Side-chain swaps in a nanobody designed against the quinol monooxygenase YgiN

The target is YgiN from Actinomycetes: MPEVNVVAVIKAREGKGDELATALTGLANATHGEGGCIHYSLHRGLQDADTFVTVEKWGSQQDLEGHMAAPHMQAAISQFQSLLAGAPTIIPLGAISLDDAEKGIF

The starting binder is a nanobody: QVQLQESGGGLVQPGGSLRLSCAASGFTIRLFVMGWFRQAPGKEREFVAASNPSDGSTNYADSVKGRFTISTDNAKNTVYLQMNSLNSGDTAVYYCAASFFRIEGFLDEAFVSYWGQGTQVTVSS

Computed backbone of the complex, before any changes:
């Protein structure tokens, strides 16, 4: 099974950006413990501090599906409902091969 | 405690109509992609319809387009599936589904966060 990259876009409700940052940090730290998680980084918008983006790499589609079903993800869904402006957008991605293996891969 | 509770299933004649309801508790449907799947005997569960709360868009399986309409009532925290022009191919257990994640307008079974228990729809003459 090929690796799966993911970009997720998460938007906080007005006034909830700092709380969401804390909650997303906790989720990211728990996510790093998953065996299928190759990369998971969390970013906050420079011009819109209520926007957050994760950049992710999973060992397989099955690993991504396991992450979505994980107990810490289920707990986070409950925690996040008061913090989010809407449903996070998840964009699963396949990598396109590039010549520079260092600059073309995360 | 999260719960999705379907109702409105039953026996109906070909060409008839049914309206399924799915009442949600423990979460607000506004923050989820809400939808319906169905499973006929001996077949895999298949997508039927989804409602995307962030842009109000809907998506339907080809087999039900023009006959089924998904809708939501945020005040009642309830999702509906209006099913018209029913035929024998629509006989199945229908499941309400909620996905916290939005994936390109589809409701992907692999990413469903909460499932209902299902309601039987039987179309027979």
């Amino acid at each position: 099974m090929p690796e799966v990259n993911v970009v997720a876009v998460i938007k906080a409700r007005e006034g909830k950006g700092d709380e969401l940052a804390t909650a997303l940090t906790g989720l990211a730290n728990a996510t790093h413990g998953e065996g299928g998680c190759i990369h998971y980084s969390l970013h906050r918008g420079l011009q819109d501090a209520d926007t957050f983006v994760t950049v992710e790499k999973w060992g397989s589609q099955q690993d991504l599906e396991g992450h979505m079903a994980a107990p810490h993800m289920q707990a986070a869904i409950s925690q996040f409902q008061s913090l989010l402006a809407g449903a996070p957008t998840i964009i699963p991605l396949g990598a396109i091969s590039l010549d520079d293996a260092e600059k073309g891969i995360f | 405690q999260v719960q999705l509770q379907e109702s409105g299933g039953g026996l109906v004649q070909p060409g008839g109509s049914l309206r399924l309801s799915c009442a949600a508790s423990g979460f607000t449907i506004r923050l989820f992609v809400m939808g319906w799947f169905r499973q006929a005997p001996g077949k895999e569960r298949e997508f039927v319809a989804a409602s995307n709360p962030s842009d109000g868009s809907t998506n339907y399986a080809d087999s039900v387009k023009g006959r089924f309409t998904i809708s939501t009532d945020n005040a009642k925290n309830t999702v509906y599936l209006q099913m018209n022009s029913l035929n024998s191919g629509d006989t199945a257990v229908y499941y309400c589904a909620a996905s916290f994640f939005r994936i390109e307008g589809f409701l992907d079974e692999a990413f469903v966060s909460y499932w209902g228990q299902g309601t039987q729809v039987t179309v027979s003459s």

The site spans the target's helical residues Leu64, Glu65, Met68, Met73, Ile77, Phe80 and Gln81, a loop including Leu84, Gly86 and Pro88, and a strand carrying Ile90 and Pro92. The nanobody meets it with Thr28, Leu31 and Phe32 of CDR1, and with Phe100 through Ile103, Ala110 and Phe111 of CDR3. Its Arg102 forms backbone-to-backbone hydrogen bonds with the target's Pro88 and Ile90. Numbering is sequential along each chain, not by an antibody scheme.

All structures and effects on binding are computed judgments of a modelled interface, not measurements. Each candidate makes one or two swaps in the incumbent, the best binder so far, and is compared with it.

L31S and F111H, placed together in the starting design, shift predicted binding unfavorably. Leu31 lies against the target's Gln81 and Gly86, and Phe111 against its Leu64 and Met68. The candidate has no reliable pose, so its new contacts are unknown. Both swaps reduce nonpolar surface, and either may be responsible.

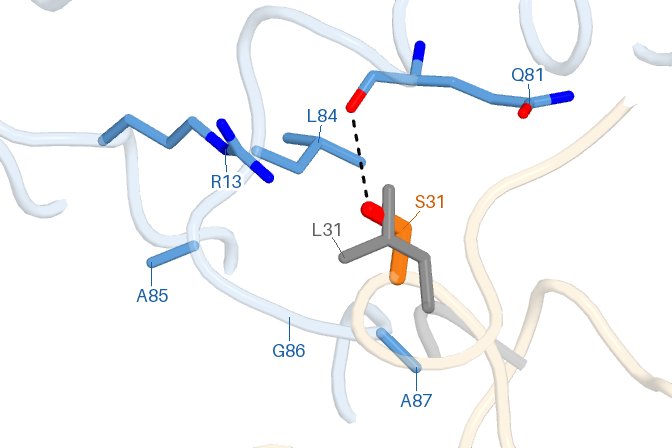
L31S near target Gln81, Leu84 and Gly86, with the old side chain gray, the new one orange and target residues blue. Each close-up shows one of several predicted models, with close polar atoms joined by dashes; the discussion ignores those that don't recur across predictions.

The L31N and M34V variant is predicted to bind more weakly than the incumbent. Asparagine puts a polar amide where leucine rests on the target's Gln81 and Gly86, while Met34 has no consistent target contact to lose. The pose is again uncertain, and the two effects cannot be separated.

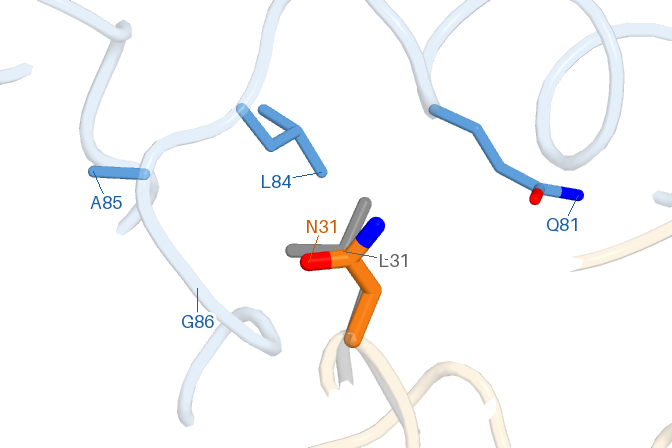
L31N laid onto the earlier design's pose, beside target Gln81, Leu84, Ala85 and Gly86.

The T28N and F101Y pair seems to hurt predicted binding. In the incumbent, Thr28 makes a backbone hydrogen bond to the target's Gln81, and Phe101 sits among its Met68, Met73, Pro88 and Ile90. A tyrosine hydroxyl may be poorly accommodated among these nonpolar groups, but no dependable pose is available to show it.

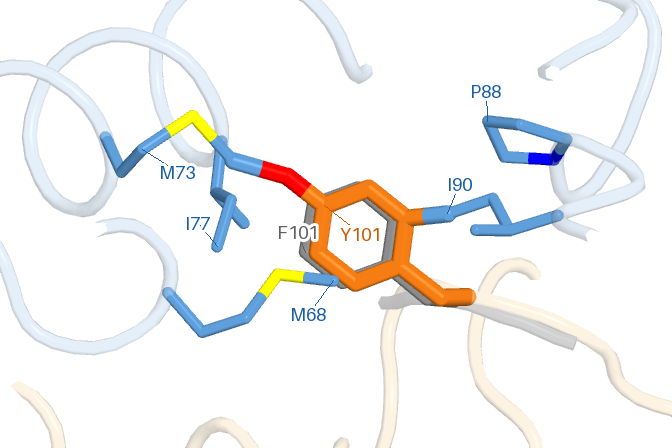
F101Y among target Met68, Met73, Pro88 and Ile90.

The L31I variant is predicted to bind about as well as the incumbent. Isoleucine keeps leucine's contacts with the target's Gln81 and Gly86, reaches Leu84 and forms a backbone-to-backbone hydrogen bond with Ala87. These additions bring no clear advantage here, and leucine stays.

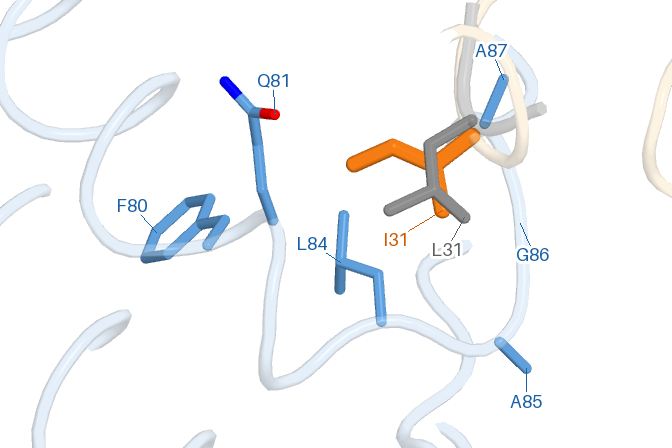
L31I beside target Gln81, Leu84, Gly86 and Ala87.

Under F32V and F100V, computed affinity moves downward. Phe32 covers the target's Ile77 and Gln81, and Phe100 lies against its Ile77, Phe80, Leu84 and Pro88. Valine is nonpolar but much shorter, so the pair plausibly leaves this surface underfilled. The candidate cannot be placed with confidence.

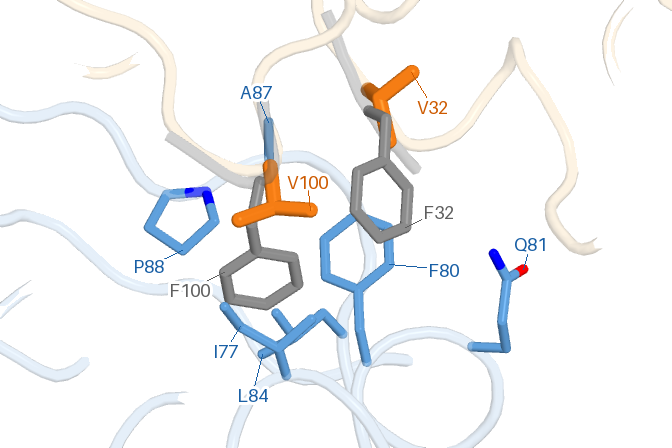
F100V and F32V near target Ile77, Phe80, Gln81, Leu84 and Pro88.

Introducing F32D and F111L shifts modelled binding unfavorably, and no convincing pose emerges. Aspartate brings a charge to the position that rests on the target's Ile77 and Gln81, while leucine removes the ring lying on its Leu64 and Met68. Either could account for the loss.

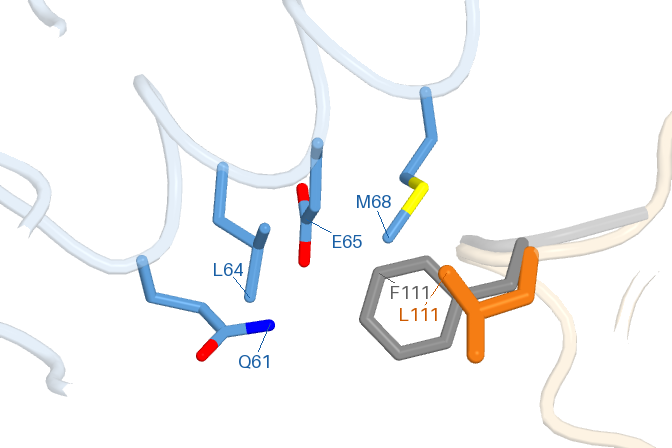
F111L laid onto the earlier design's pose, near target Gln61, Leu64, Glu65 and Met68.

The F101D and I103Y variant is expected to bind more weakly than the incumbent. Aspartate replaces a ring surrounded by the target's Met68, Met73, Pro88 and Ile90, where burying a charge would likely be costly. Tyrosine adds bulk where Ile103 meets the target's Pro92. With the pose unresolved, these explanations remain inferences.

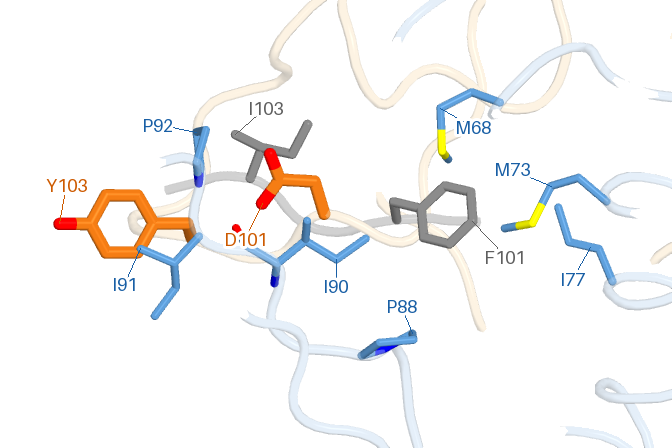
F101D and I103Y near target Met68, Met73, Pro88, Ile90 and Pro92.

The A110H swap seems to do essentially nothing to predicted binding. Histidine rests against the target's Glu65 as alanine does, and its larger ring finds no new partner. The starting design remains the incumbent.

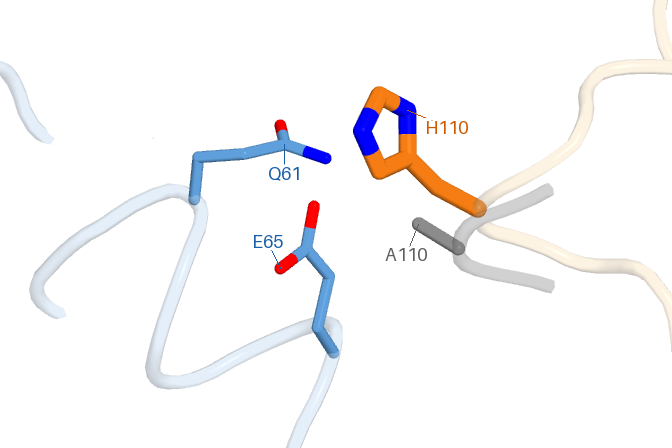
A110H beside target Gln61 and Glu65.

The N52L and F111Y variant is predicted to be a stronger binder and becomes the incumbent. Tyr111 keeps a ring on the target's Met68 and, though no longer against Leu64, hydrogen-bonds to Gln61, which phenylalanine's side chain cannot do. In CDR2, Leu52 only grazes the target's Ala87, where Asn52 had no steady contact. The binder's Arg30 gains a hydrogen bond to the backbone of target Ala85, while its Phe32 and Ala110 lose their packing. The Gln61 bond is a plausible source of the gain, although neither swap is tested alone.

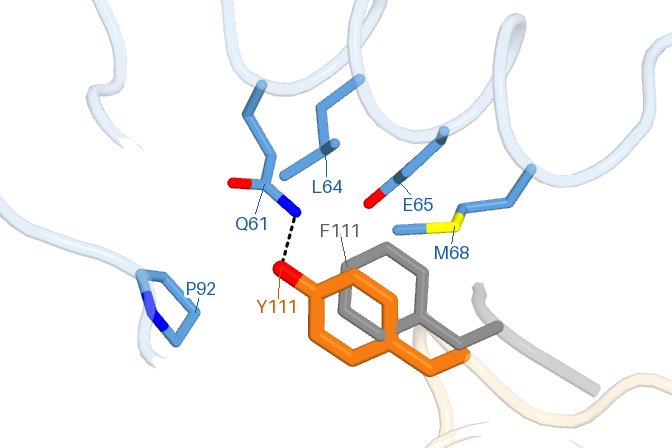
F111Y near target Gln61, Leu64 and Met68.

With L31N and F101Q, predicted affinity falls. Asn31 gives up leucine's packing, now on the target's Gln81 and Leu84, and hydrogen-bonds to Glu65 on a different part of the site, suggesting a shifted pose. Gln101 keeps target Ile90 and meets Ala87 but leaves Met68 and Met73, which probably suit a nonpolar ring better than an amide. The binder's Arg30 also loses its bond to Ala85.

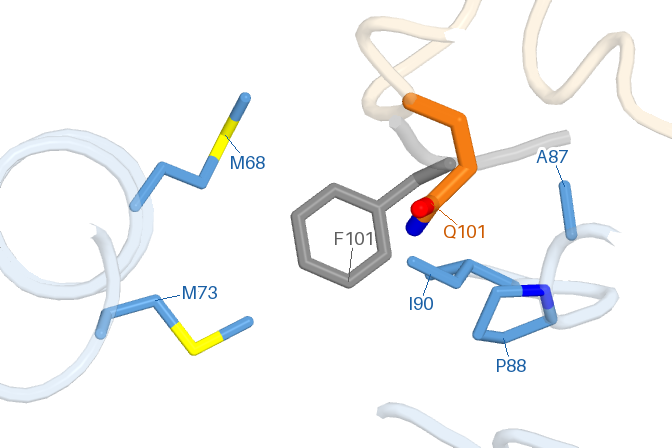
F101Q among target Met68, Met73, Ala87 and Ile90.

R30K and F100G, placed in the incumbent, move computed binding in an unfavorable direction. Arg30 bonds to the backbone of target Ala85 but sits near the like-charged Arg13, whereas Lys30 makes no lasting contact. Glycine removes the ring held against the target's Ile77, Phe80, Leu84 and Pro88 and scarcely reaches that patch. The binder's Phe32 and Phe101 pick up Ile77 and its Ala110 regains Glu65, apparently without compensating.

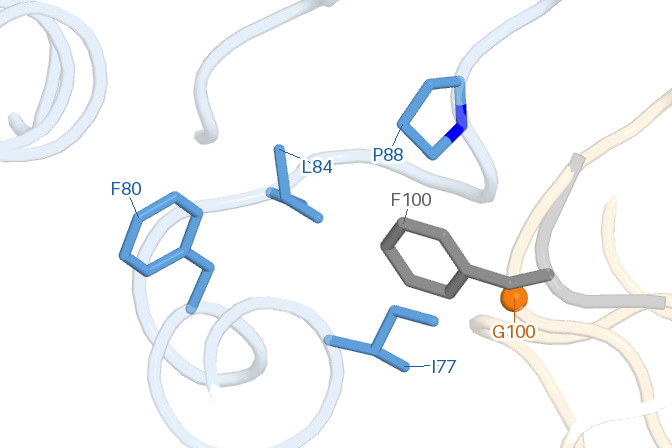
F100G beside target Ile77, Phe80, Leu84 and Pro88.

The F27A and F100L variant is predicted to show weaker binding than the incumbent. Position 27 only brushes the target's Gln81 before and after. Leu100 retains Ile77 but loses Phe80, Leu84 and Pro88, which suggests that nonpolar character cannot stand in for the ring's shape. The binder's Phe101 gains target Pro88 and its Ala110 gains Glu65, while Arg30 loses its bond to Ala85.

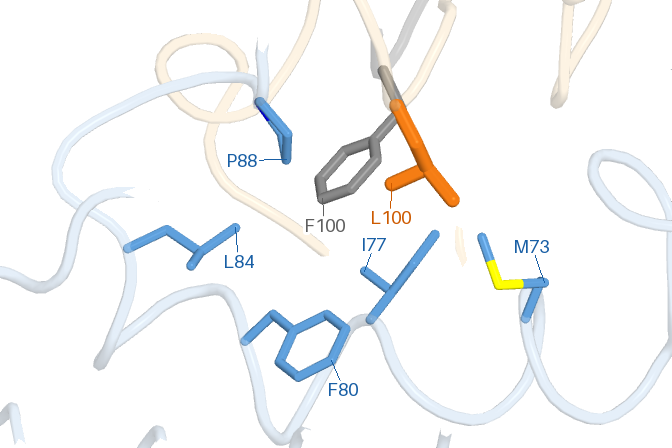
F100L beside target Ile77, Phe80, Leu84 and Pro88.

The T28N and L31N pair appears to make little difference to modelled binding and is not kept. Asn28 forms a backbone hydrogen bond to the target's Gln81, which Thr28 now only skims. Asn31 trades packing on Gln81 and Leu84 for a bond to the Gln81 backbone. The new bonds may offset the lost packing, so a polar residue at 31 is not always a liability.

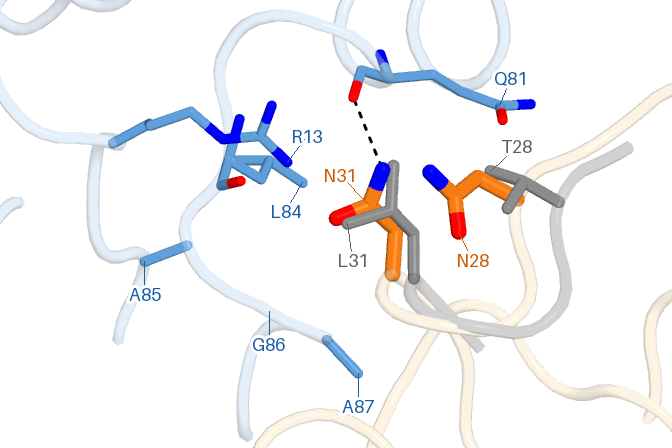
L31N and T28N near target Gln81, Leu84 and Ala85.

The L31I variant of the present incumbent is predicted to be a far stronger binder and replaces it. Isoleucine keeps the target's Gln81 and Leu84 and adds Phe80 and Gly86. Nearby, the binder's Thr28 settles against Gln81, and its Arg30 gains hydrogen bonds to the backbones of Gln81 and Leu84. Branching closer to the main chain may seat CDR1 more snugly. The same swap is neutral in the starting design, so its benefit evidently depends on Leu52, Tyr111 or both.

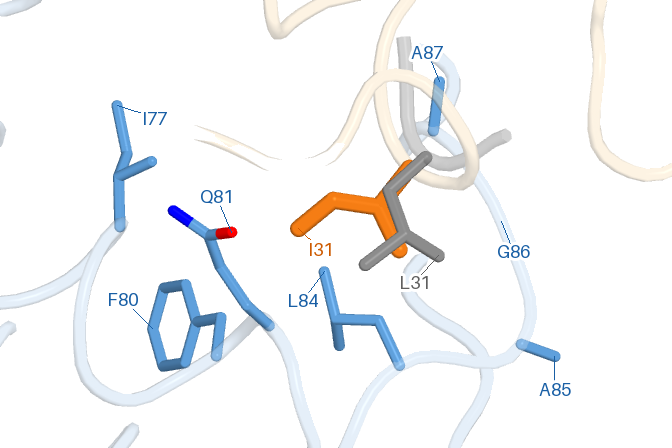
L31I among target Phe80, Gln81, Leu84 and Gly86.

Under R30F and I103T, computed affinity moves upward, and the candidate becomes the incumbent. Phe30 gives up arginine's hydrogen bonds to the backbones of target Gln81, Leu84 and Ala85, but still lies against Arg13, now without a repelling charge. An aromatic face is generally a good partner for arginine, which may explain the gain. Thr103 barely reaches the target's Ile90, where isoleucine packed. The binder's Tyr111 trades Ile90 for Leu64, Thr28 eases off Gln81, and Ile31 leaves Gly86. Credit cannot be divided between the swaps.

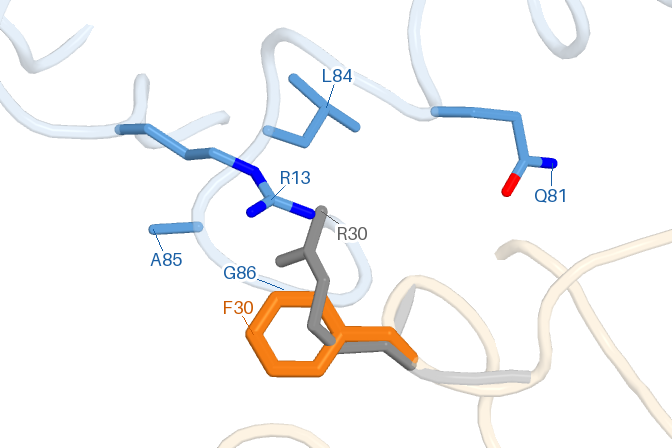
R30F beside target Arg13, Gln81, Leu84 and Ala85.

Adding F30L and I31V shifts predicted binding unfavorably. Leu30 leaves the target's Arg13 and only grazes Gly86. Val31 keeps Gln81 and Leu84 and gains Gly86 but no longer reaches Phe80. The binder's Thr28 returns to Gln81, while its Tyr114 loses a hydrogen bond to target Gln74. Both replacements stay nonpolar, so size and shape are the likelier issue.

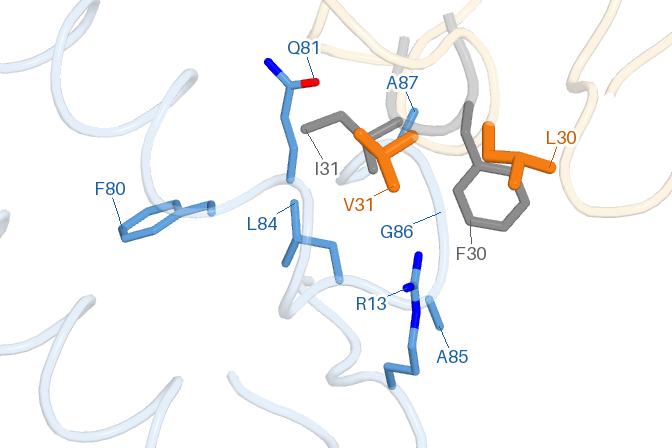
I31V and F30L near target Arg13, Phe80, Gln81, Leu84 and Gly86.

The F27R and Y111L variant is expected to show weaker binding than the incumbent. Arg27 hydrogen-bonds to the target's Gln74 and Ser78 and lies on Ile77 and Gln81, far more contact than Phe27 makes. Leu111, however, keeps only Met68, losing the Gln61 bond and the packing on Leu64 and Pro92. The binder's Thr28 gains Gln81 and its Ile31 loses Leu84. The losses at 111 may outweigh the additions at 27.

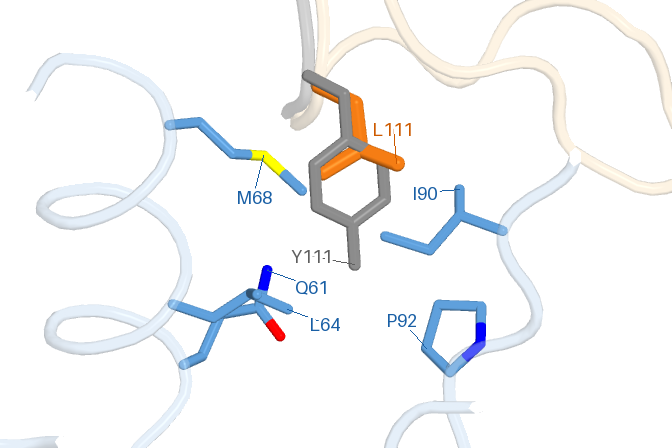
Y111L near target Gln61, Leu64, Met68 and Pro92.

The F100W and Y111M pair seems to hurt predicted binding severely. Trp100 keeps phenylalanine's partners and adds the target's Met73 and Ala76, but the binder's Ile31 slips from Phe80 toward Gly86 as Thr28 meets Gln81. Met111, like leucine, holds only Met68 and loses Gln61, Leu64 and Pro92. The larger ring may crowd the patch, although the contacts do not explain the size of the drop.

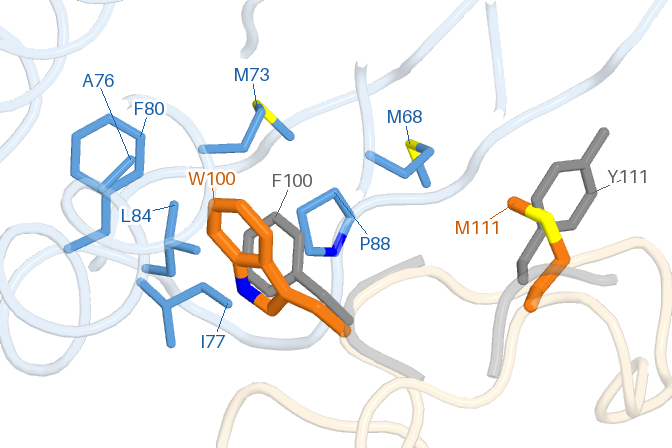
F100W and Y111M near target Met68, Met73, Ala76, Ile77 and Phe80.

The F30A and T103A variant is modelled as a weaker binder than the incumbent. Ala30 loses the target's Arg13 and only brushes Gly86, while position 103 stays at the fringe of Ile90. The binder's Ile31 gains Gly86 and a backbone bond with Ala87, and Thr28 gains Gln81, but Tyr111 loses its bond to Gln61. The result is consistent with a useful role for the ring at 30.

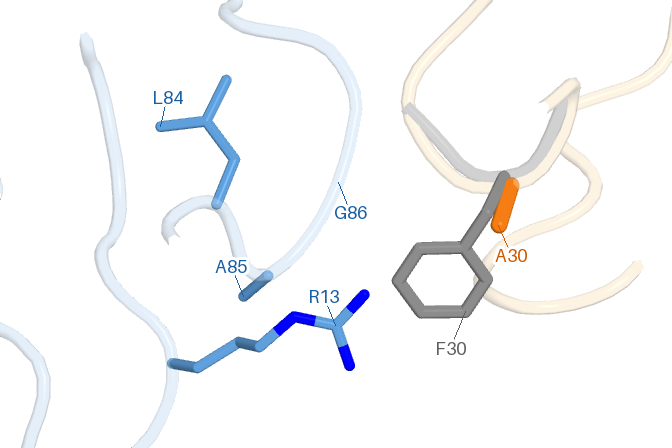
F30A near target Arg13, Leu84, Ala85 and Gly86.

The best design overall carries R30F, L31I, N52L, I103T and F111Y. It has a confidently modelled interface and is predicted to bind far better than the start.

Its sequence is: QVQLQESGGGLVQPGGSLRLSCAASGFTIFIFVMGWFRQAPGKEREFVAASLPSDGSTNYADSVKGRFTISTDNAKNTVYLQMNSLNSGDTAVYYCAASFFRTEGFLDEAYVSYWGQGTQVTVSS

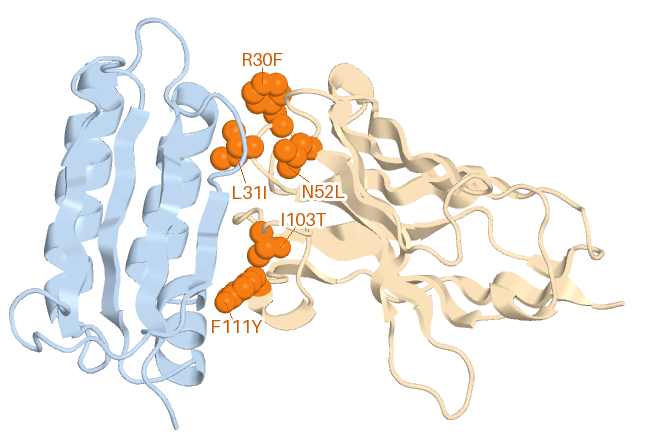
The final complex, with the target pale blue, the binder pale orange and the side chains that differ from the start as orange spheres.

Against this target, the predictions favor a nonpolar center built on two CDR3 phenylalanines: Phe100 on the target's Ile77, Phe80, Leu84 and Pro88, and Phe101 on its Met68, Met73 and Ile90. Beside them, the binder's Arg102 pairs its backbone with Pro88 and Ile90. Position 111 is best served by tyrosine, whose ring covers the target's Leu64, Met68 and Pro92 while also hydrogen-bonding to Gln61, and Tyr114 adds a bond to Gln74. In CDR1, the predictions favor an uncharged aromatic at 30 against the target's Arg13, phenylalanine at 32 on Ile77, and isoleucine at 31 on Phe80, Gln81 and Leu84, the last paying off in a binder that has Leu52 and Tyr111.

The predictions argue against smaller residues or tryptophan at 100, polar or charged groups at 101, and giving up the rings at 30, 32 or 111, although all these verdicts rest on paired swaps. Histidine at 110 offers no computed gain, and added contacts elsewhere do not rescue candidates that give up the aromatic packing.